Client: This site on the toxin YoeB, from Bacteroidota, mixes arginines and a lysine with polar loops and greasy side chains. How does a binder cover the greasy parts without stranding the charges away from water?

The target sequence is: MAKTIRWTTRSILDRTDIYKYWLNRNRSNAYSEKLEELFEKSAELISNYPHIGLQTNYRNVFSKVVKDYKIFYRVSSIEIQILRVWDTRQRPESMKLSR

The starting antibody Fv is: VH: EVQLVESGGGLVQPGGSLRLSCAASGFTFSDYFMNWVRQAPGKGLEWVGEILNKSDGYTTHYAESVKGRFTISRDDSKNSLYLQMNSLKTEDTAVYYCARAEPIIVRGGYTVFVFDPWGQGTTVTVSS VL: DIVMTQTPLSLSVTPGQPASISCKSSQSLQLFGEANLLNWVLQKPGQSPQRLIYEASNRHSGVPDRFSGSGSGTDFTLKISRVEAEDVGVYYCMQDLTSPTFGQGTKLEIK

Structure prediction before any mutation:
């Protein structure tokens, strides 16, 4: 059975910032809306296959690539938490990715 | 009442094997991640490992000190958690506790885990 | 592994007086700069450990309000505003940002 997805306050802000960035850059919401759809579809995929992402050295935290971004999420017994939507050219200090 | 009860501890020689059990009651066992934590005589607490639930494929993680020698498993139909200990060493002598990882949602929508409850512990002694 | 260092390792307190325990981690315990994945655990004499504080400063249900946690990042403090006889035991901080690790413990005794 698929786990419930919970977007953290910070991850919602990440999505908002990404939306605004592309809207301003492109003077159109077309790509921003495409990214939003891809983020939602990725969350649905993660809900059904929680371990599809690359494991990090943070406890039960995984990452999954979506275009130029990574979705960082934490698996818990009751839900999947989307922690961040992060630019792929950056990673959190101290975090390491497993393959 | 939410309870965890460990059993199976005893005296074993170095290089030997032992299997510990943790019987759960008073909650839906299959919903929770479970942990083993140990305490050597007169010493502090040391996390041993965890096992996730069915929807996460019963994935296990271990402390480096026990990796390759210890195996955590669970049987949700019996509300039971297990620790198989192989190639035991004298430094594995400890009281072994099972603990439930209780998820709590905190500010910002983050979930954190609290070990609650803990069992009463079962004693493993590894000596010649 | 993240190393957790507690000070003092032993503390003897007159009943009714405050107590303070420090816990320092070898690296930040903030998950993406947000939640502090630091817990406090109490082990009373002859008993198994029990939860006390989670996410650095939140009291678990049933924990008296004389217990308070504070701190962020790498530096954390547990305070007991007025020590009672039932508070004797060993206090551990632990992190679960990565594979869980515990501090060495602080033994609290009544003078």
């Amino acid at each position: 059975m698929a786990k419930t997805i919970r977007w953290t306050t910070r991850s919602i802000l990440d999505r908002t910032d990404i939306y605004k960035y592309w809207l301003n850059r492109n003077r159109s919401n077309a790509y921003s809306e495409k990214l939003e759809e891809l983020f939602e579809k990725s969350a649905e995929l993660i809900s059904n296959y929680p371990h599809i992402g690359l494991q990090t050295n943070y406890r039960n935290v995984f990452s999954k690539v979506v275009k130029d971004y990574k979705i960082f999420y934490r698996v818990s017994s009751i839900e999947i938490q989307i922690l961040r939507v992060w630019d792929t050219r950056q990673r959190p200090e101290s975090m390491k990715l497993s393959r | 009442e939410v309870q965890l009860v460990e059993s199976g501890g005893g005296l074993v020689q170095p290089g030997g094997s032992l299997r510990l059990s943790c019987a759960a009651s008073g909650f839906t066992f299959s919903d929770y991640f479970m942990n083993w934590v140990r305490q050597a005589p007169g010493k502090g607490l040391e996390w041993v490992g965890e096992i996730l639930n069915k929807s996460d494929g019963y994935t296990t993680h271990y402390a480096e000190s026990v990796k390759g020698r210890f195996t955590i498993s669970r049987d949700d139909s019996k509300n039971s958690l297990y620790l198989q200990m192989n190639s035991l060493k004298t430094e594995d002598t400890a009281v072994y506790y099972c603990a439930r990882a209780e998820p709590i949602i905190v500010r910002g929508g983050y979930t954190v885990f609290v070990f609650d409850p803990w069992g009463q512990g079962t004693t493993v002694t590894v000596s010649s | 592994d993240i190393v957790m260092t507690q000070t003092p390792l032993s503390l003897s307190v007159t009943p009714g007086q405050p107590a303070s325990i420090s816990c320092k981690s070898s690296q930040s315990l903030q998950l993406f700069g947000e939640a502090n994945l630091l817990n406090w655990v109490l082990q009373k004499p002859g008993q198994s450990p029990q939860r006390l504080i989670y996410e650095a400063s939140n009291r678990h249900s049933g924990v008296p309000d004389r217990f308070s946690g504070s701190g962020s990042g790498t530096d954390f403090t547990l305070k007991i505003s007025r020590v009672e006889a039932e508070d004797v035991g060993v206090y551990y901080c632990m992190q679960d940002l990565t594979s869980p690790t515990f501090g060495q413990g602080t033994k609290l005794e009544i003078k």

Consultant: We can work through that change by change. Every structure and outcome here reflects a prediction model's view of the interface, not a laboratory measurement. H: and L: mark the binder's heavy and light chains, and target residues have no prefix. Numbering runs sequentially along each chain rather than by an antibody scheme. The incumbent is the best design so far.

Client: The first candidate combines H:Y32V, H:F33L, H:T111Q and L:L97Q. H:Y32 grazes S77, H:F33 lies across V75, S76 and S77, H:T111 hydrogen-bonds with R74, E79 and Q81, and L:L97 meets Y58 and the R59 backbone. Does it outperform the starting design?

Consultant: No, it is predicted to underperform badly. The model cannot place it reliably, so there are no new contacts to read, and no single change can be blamed.

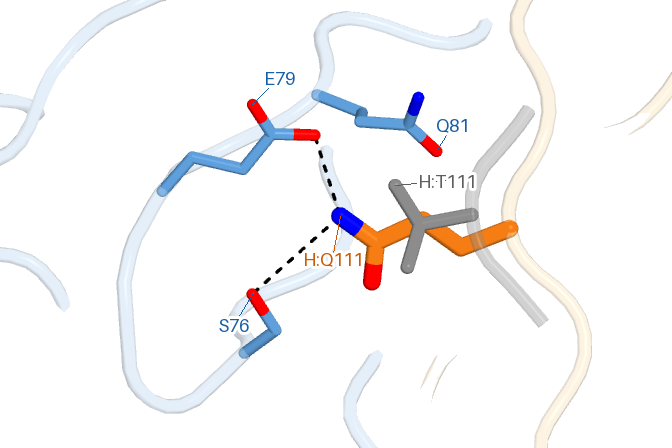
H:T111Q near S76, E79 and Q81, with the old side chain gray, the new one orange and target residues blue. Throughout, dashed lines are the polar contacts of just the one model drawn; the text follows the consensus of the predictions, so the two can differ.

Client: L:T98, in CDR-L3, only brushes N57, Y58 and R59. Would L:T98L hurt binding?

Consultant: Yes, it's predicted to hurt. Leucine sits more snugly against N57 and Y58, so the contacts don't explain the loss.

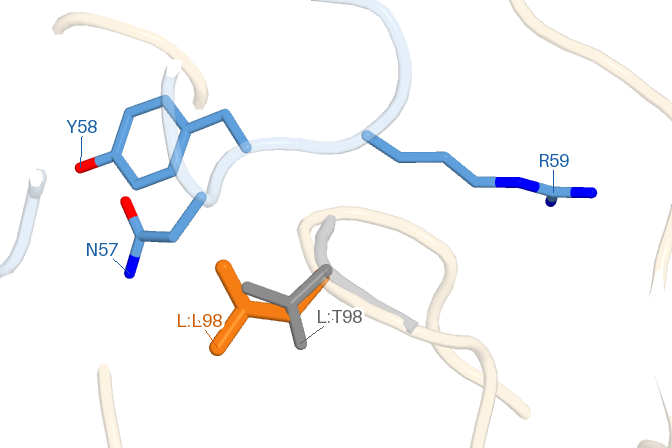
L:T98L beside N57, Y58 and R59.

Client: H:F33T removes the CDR-H1 ring that covers V75, S76 and S77. Can it out-bind the incumbent?

Consultant: No, it falls short in the prediction, and no dependable binding arrangement emerges. Threonine is probably too small to replace the ring's broad surface.

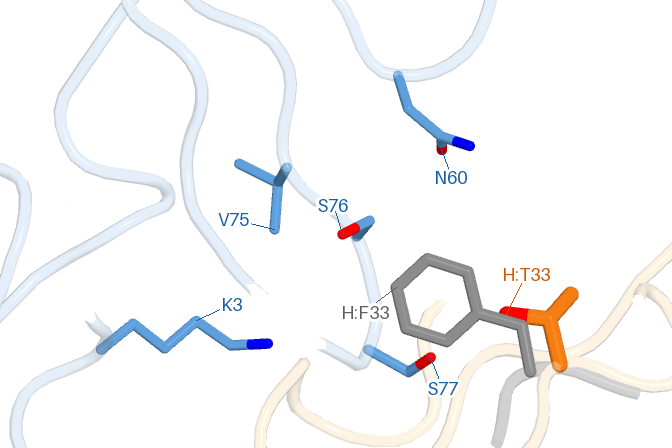
H:F33T with V75, S76 and S77.

Client: Take H:V112Y, L:E34Y, L:D96F and L:P100T. H:V112 skims R74 and L:E34 skims R10, while L:D96 forms a salt bridge with R59 and L:P100 rests against it. Weaker or stronger?

Consultant: Weaker, as modelled. H:Y112 still only skims R74, L:Y34 leans on R10, L:F96 contacts R59, and L:T100 hydrogen-bonds to it. Losing the salt bridge, along with H:F33's contact with V75, may outweigh those gains.

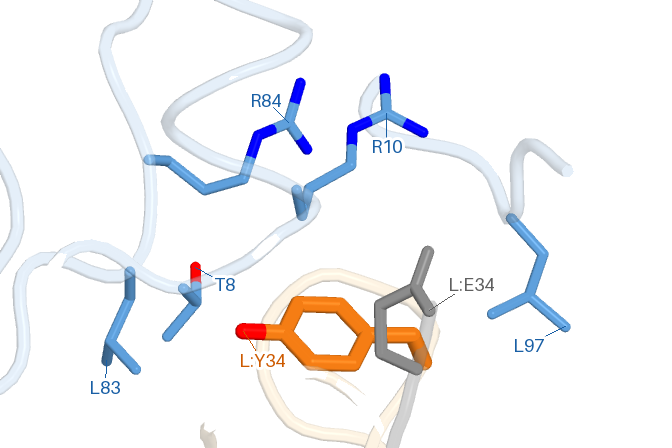
L:E34Y near T8, R10 and R84.

Client: H:A101, in CDR-H3, has no lasting contact with the target. Does H:A101E outperform the incumbent?

Consultant: Yes, by a large predicted margin. The glutamate forms a salt bridge with R59, and the L:D96 backbone gains a hydrogen bond to R74. Arginine can bond in several directions, so the new acid probably helps complete its surroundings alongside H:E50. This change carries forward.

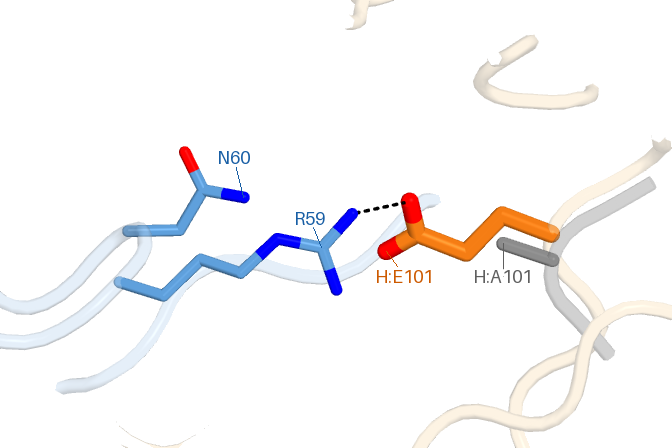
H:A101E beside R59 and N60.

Client: Next come H:D56N, H:P103D, H:Y110R and L:L37Q. H:D56 pairs with K3 and bonds to H51, H:P103 touches I78, H:Y110 covers T8 and L83, and L:L37 grazes R74. Would these hurt?

Consultant: Yes, they're expected to. H:N56 loses the K3 salt bridge but reaches V75 and the S76 backbone, and H:D103 bonds to S77. H:R110 and L:Q37 make only glancing contact. The new polar bonds may not repay the lost cover over I78 and L83.

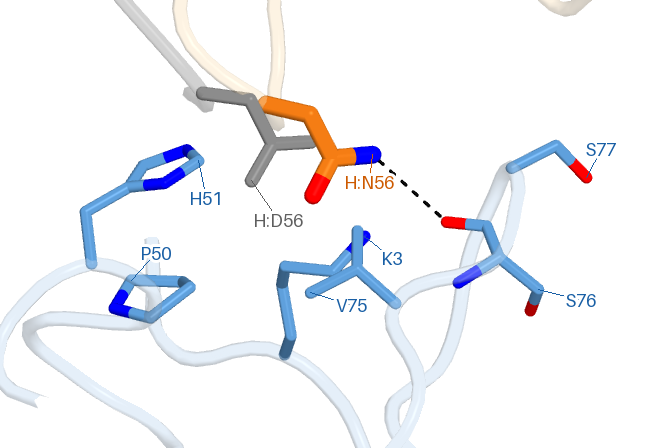
H:D56N among K3, H51, V75 and S76.

Client: Now H:D56N, again altering the CDR-H2 partner of K3 and H51, comes with H:V106I, at a CDR-H3 position without steady contact. Can this pair out-bind the incumbent?

Consultant: Yes, the model says it can, and both changes are kept. H:N56 trades K3 and H51 for a hydrogen bond to the S76 backbone, while H:S55 picks up K3. H:I106 makes no lasting contact, and H:I105 leaves R6. These exchanges don't clearly explain the gain.

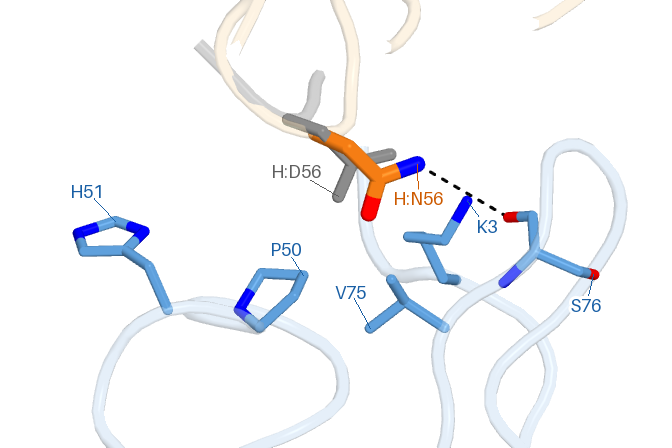
H:D56N with K3, P50, H51 and S76.

Client: Consider H:F33Y, H:P103D, H:G109N and H:Y110R. H:F33 rests on S76 and S77, H:P103 on I78, and H:Y110 on T8 and L83, while the H:G109 backbone bonds to Q81. Weaker or stronger?

Consultant: Much weaker, by prediction. Hydrogen bonds appear from H:Y33 to the V75 and S76 backbone, from H:D103 to S76 and S77, and from H:N109 to R6 and W7. But H:R110 keeps only T8, and I78 loses its contacts with H:P103 and H:I105. Burying polar groups means stripping away their water, which may cost more than these bonds return.

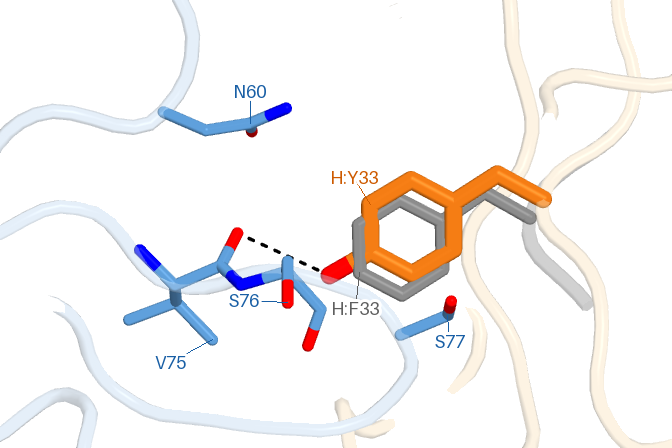
H:F33Y beside V75, S76 and S77.

Client: H:N56D restores aspartate where asparagine bonds to the S76 backbone, and L:N36D alters a CDR-L1 residue with no stable contact. Does this candidate outperform the incumbent?

Consultant: No, they are predicted to perform alike, so the incumbent stays. H:D56 regains K3 and H51, H:S55 releases K3, and L:D36 finds no partner. The two arrangements around K3 may be worth about the same.

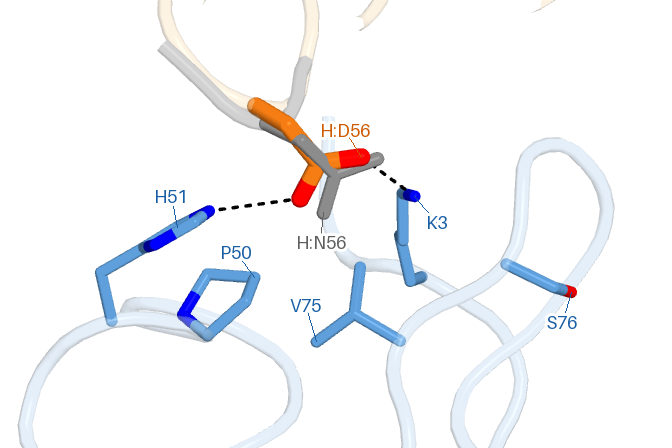
H:N56D near K3, H51 and S76.

Client: What about H:N35W, H:E50T, H:F113D and L:F32K? H:N35 and H:E50 hold R59, H:F113 lies against R74 and S76, and L:F32 nestles among F72, L83, R84, W86, P92 and M95. Would binding suffer?

Consultant: Yes, severely in the prediction, which yields no trustworthy complex. Removing R59's partners and replacing interface rings with charges are both plausible causes, but they can't be separated here.

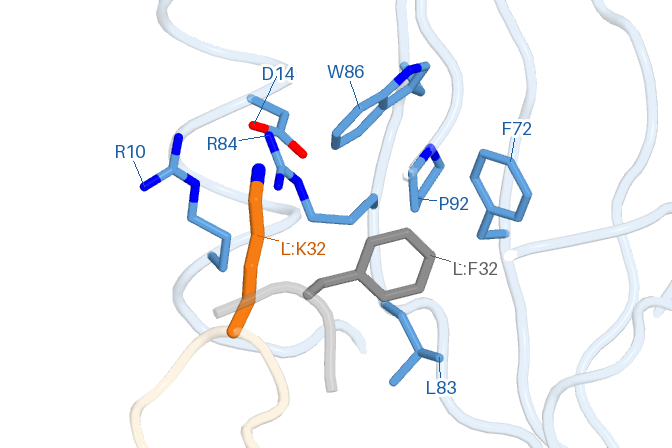
L:F32K laid onto the earlier design's pose, near F72, L83, R84 and W86.

Client: Another candidate has H:F33Y, H:G109N, L:L37N and L:T98V. H:F33 covers S76 and S77, H:G109 bonds to Q81, L:L37 skims R74, and L:T98 skims N57 through R59. Can it out-bind the incumbent?

Consultant: No, it is expected to fall far short. H:Y33 again bonds to the V75 and S76 backbone, H:N109 keeps Q81 and meets R6, L:V98 meets Y58, and L:N37 still only skims R74. The contacts don't account for the drop. H:F33Y and H:G109N also share an earlier large loss, which casts suspicion on them without isolating either.

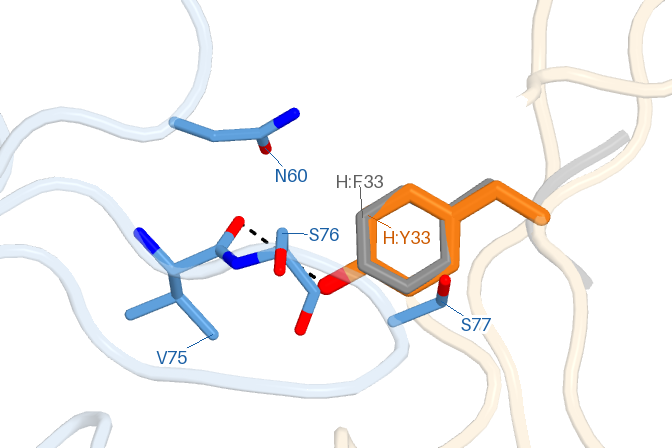
H:F33Y with N60, V75, S76 and S77.

Client: Try H:D31N, H:N35D, H:N56Y and L:F32Y. H:D31 brushes S77, H:N35 bonds to R59, H:N56 bonds to the S76 backbone, and L:F32 fills the patch around F72 and M95. Weaker or stronger?

Consultant: Far weaker, as computed. H:N31 still brushes S77, H:D35 gains a salt bridge with R59, and H:Y56 spreads over K3, P50, V75, S76 and I80. However, L:Y32 retains only L83 and R84, and L:L31 leaves Y58. That greasy patch may tolerate a hydroxyl poorly, though the other changes could contribute.

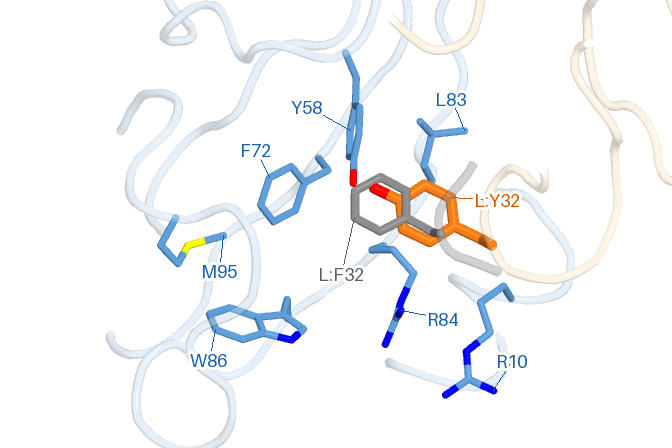
L:F32Y among F72, L83, R84 and M95.

Client: L:L37, in CDR-L1, hardly reaches R74. Does L:L37E outperform the incumbent?

Consultant: No, their predicted binding is similar, and the change isn't adopted. Glutamate forms a salt bridge with R74, and H:E50 gains a bond to N60. Perhaps the attraction only just pays for dehydrating the charges.

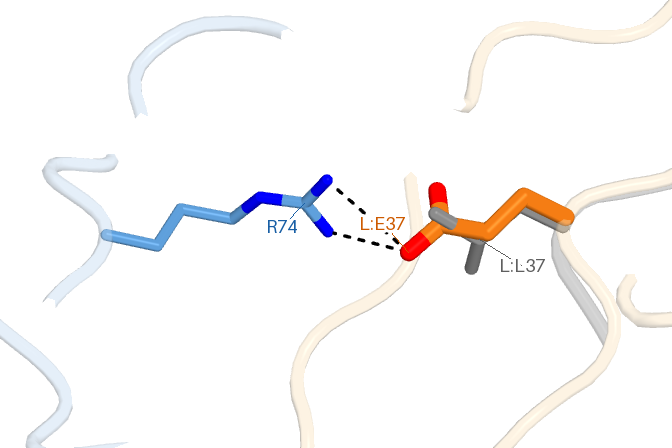
L:L37E beside R74.

Client: Suppose H:N56D accompanies L:L37E, replacing both the asparagine at the S76 backbone and the leucine near R74. Would that hurt?

Consultant: No, the model suggests no real effect, so the incumbent stands. Salt bridges form with K3 and R74, and H:D56 also engages H51 and V75, while H:S55 lets go of K3. It looks like another even trade.

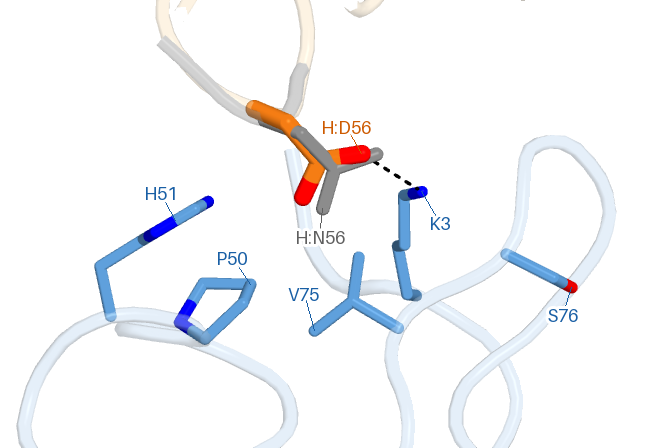
H:N56D with K3, H51 and V75.

Client: Now combine H:N56D and L:L37E, at those same spots by S76 and R74, with H:N53Q and L:D96W. H:N53 grazes S77, and L:D96 has a salt bridge with R59. Can this out-bind the incumbent?

Consultant: Yes, it is predicted to, and all four changes carry forward. H:Q53 reaches K3 and the S77 backbone with hydrogen bonds, H:D56 and L:E37 form their salt bridges, and L:W96 lies against R59. H:N35 loses its bond to R59, and H:T111 its bond to R74. Since H:N56D with L:L37E only ties, the gain probably involves glutamine's longer reach, tryptophan's broad face against an arginine already paired with acids, or both.

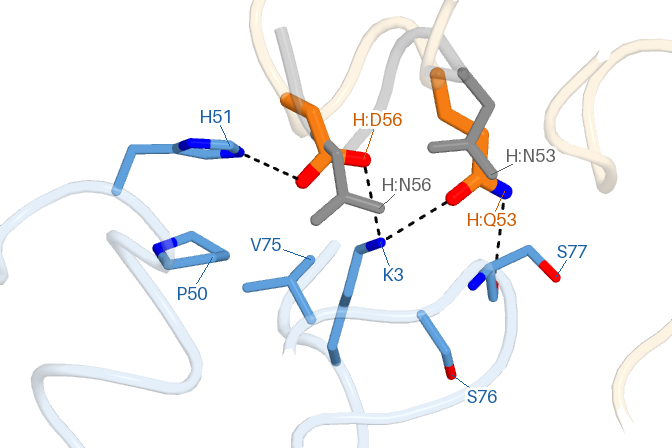
H:N56D and H:N53Q near K3, H51, S76 and S77.

Client: H:D56G removes the side chain that engages K3 and H51. Weaker or stronger?

Consultant: Weaker, in the model. Glycine makes no steady contact, and K3 switches from H:Q53 to H:S55. Since asparagine also serves here, the loss likely reflects missing polar contacts or a looser loop more than missing charge.

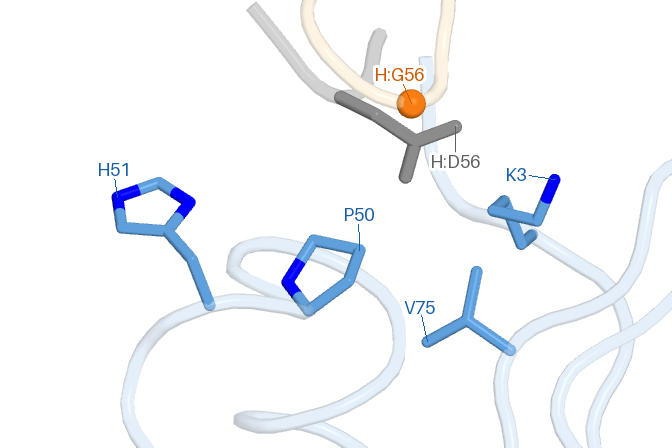
H:D56G near K3, P50, H51 and V75.

Client: H:F33S with H:D56Y replaces the ring over V75 through S77 and the acid beside K3 and H51. Does that outperform the incumbent?

Consultant: No, its predicted binding is far poorer. H:Y56 touches H51 and bonds to the backbone from V75 through S77, but H:S33 has no lasting contact, and H:Q53 loses K3. A ring at the other position apparently cannot stand in for H:F33.

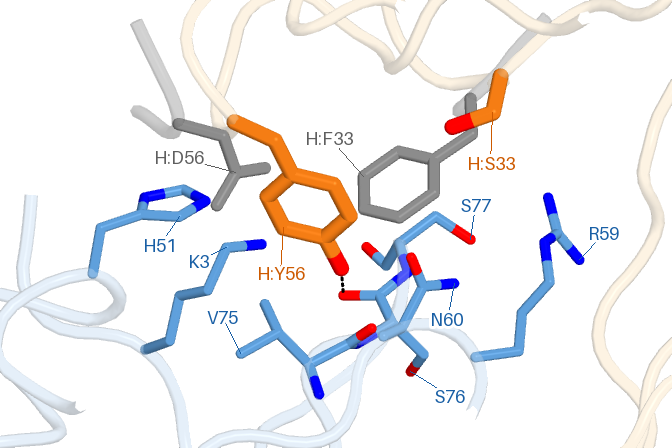
H:D56Y and H:F33S with K3, H51, V75, S76 and S77.

Client: Would H:F33A alone hurt, trimming that ring on V75, S76 and S77 to a methyl group?

Consultant: Yes, it's predicted to hurt greatly. Alanine loses those contacts, and H:Q53 again releases K3. Together with the threonine result, this suggests the position needs the ring's size and shape.

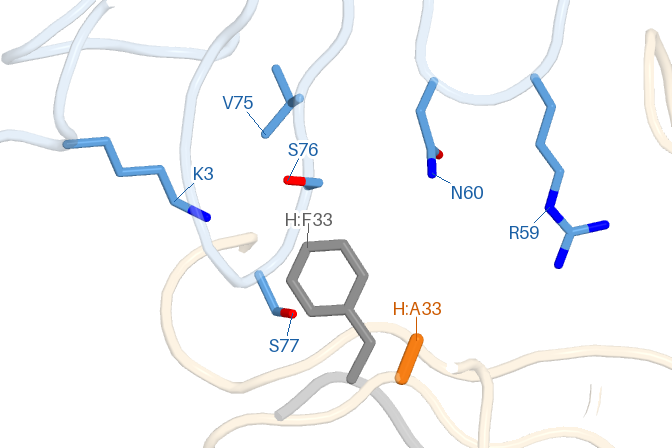
H:F33A beside V75, S76 and S77.

Client: Which design comes out best overall?

Consultant: The one carrying H:N53Q, H:A101E, H:V106I, L:L37E and L:D96W, with H:D56 back as it starts. Its modelled interface is confident, and it is predicted to bind far better than the starting design.

Its sequence is: VH: EVQLVESGGGLVQPGGSLRLSCAASGFTFSDYFMNWVRQAPGKGLEWVGEILQKSDGYTTHYAESVKGRFTISRDDSKNSLYLQMNSLKTEDTAVYYCAREEPIIIRGGYTVFVFDPWGQGTTVTVSS VL: DIVMTQTPLSLSVTPGQPASISCKSSQSLQLFGEANELNWVLQKPGQSPQRLIYEASNRHSGVPDRFSGSGSGTDFTLKISRVEAEDVGVYYCMQWLTSPTFGQGTKLEIK

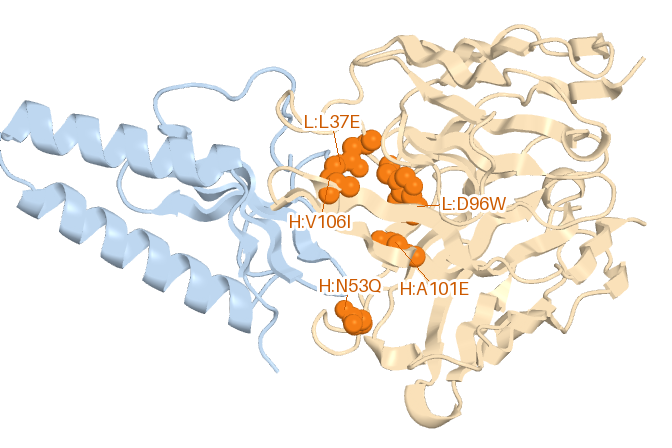
The whole final complex, with the target pale blue, the binder pale orange and side chains that differ from the start as orange spheres.

Client: So what does this target want from a binder?

Consultant: The predictions favor acids around R59, at H:E50 and H:E101, with H:A101E the clearest single gain. L:W96 and L:P100 flank that arginine, while L:L97 bonds to its backbone. Acids elsewhere aren't automatically helpful, since pairing L:E37 with R74 only ties.

They also favor phenylalanine at H:F33 over V75 through S77 and, less certainly, at L:F32 against F72, L83 and M95. Near K3, polar side chains fit, with glutamine at H:53 and aspartate or asparagine at H:56. In the best design, CDR-H3 adds nonpolar cover for I78 through H:P103 and H:I105, rings at H:Y110 and H:F113, and hydrogen bonds from H:G108 and H:T111.

The predictions argue against shrinking H:F33, stripping H:56 to glycine, or putting leucine at L:98. Combinations that trade nonpolar contacts for polar groups also fare poorly, even when new hydrogen bonds appear.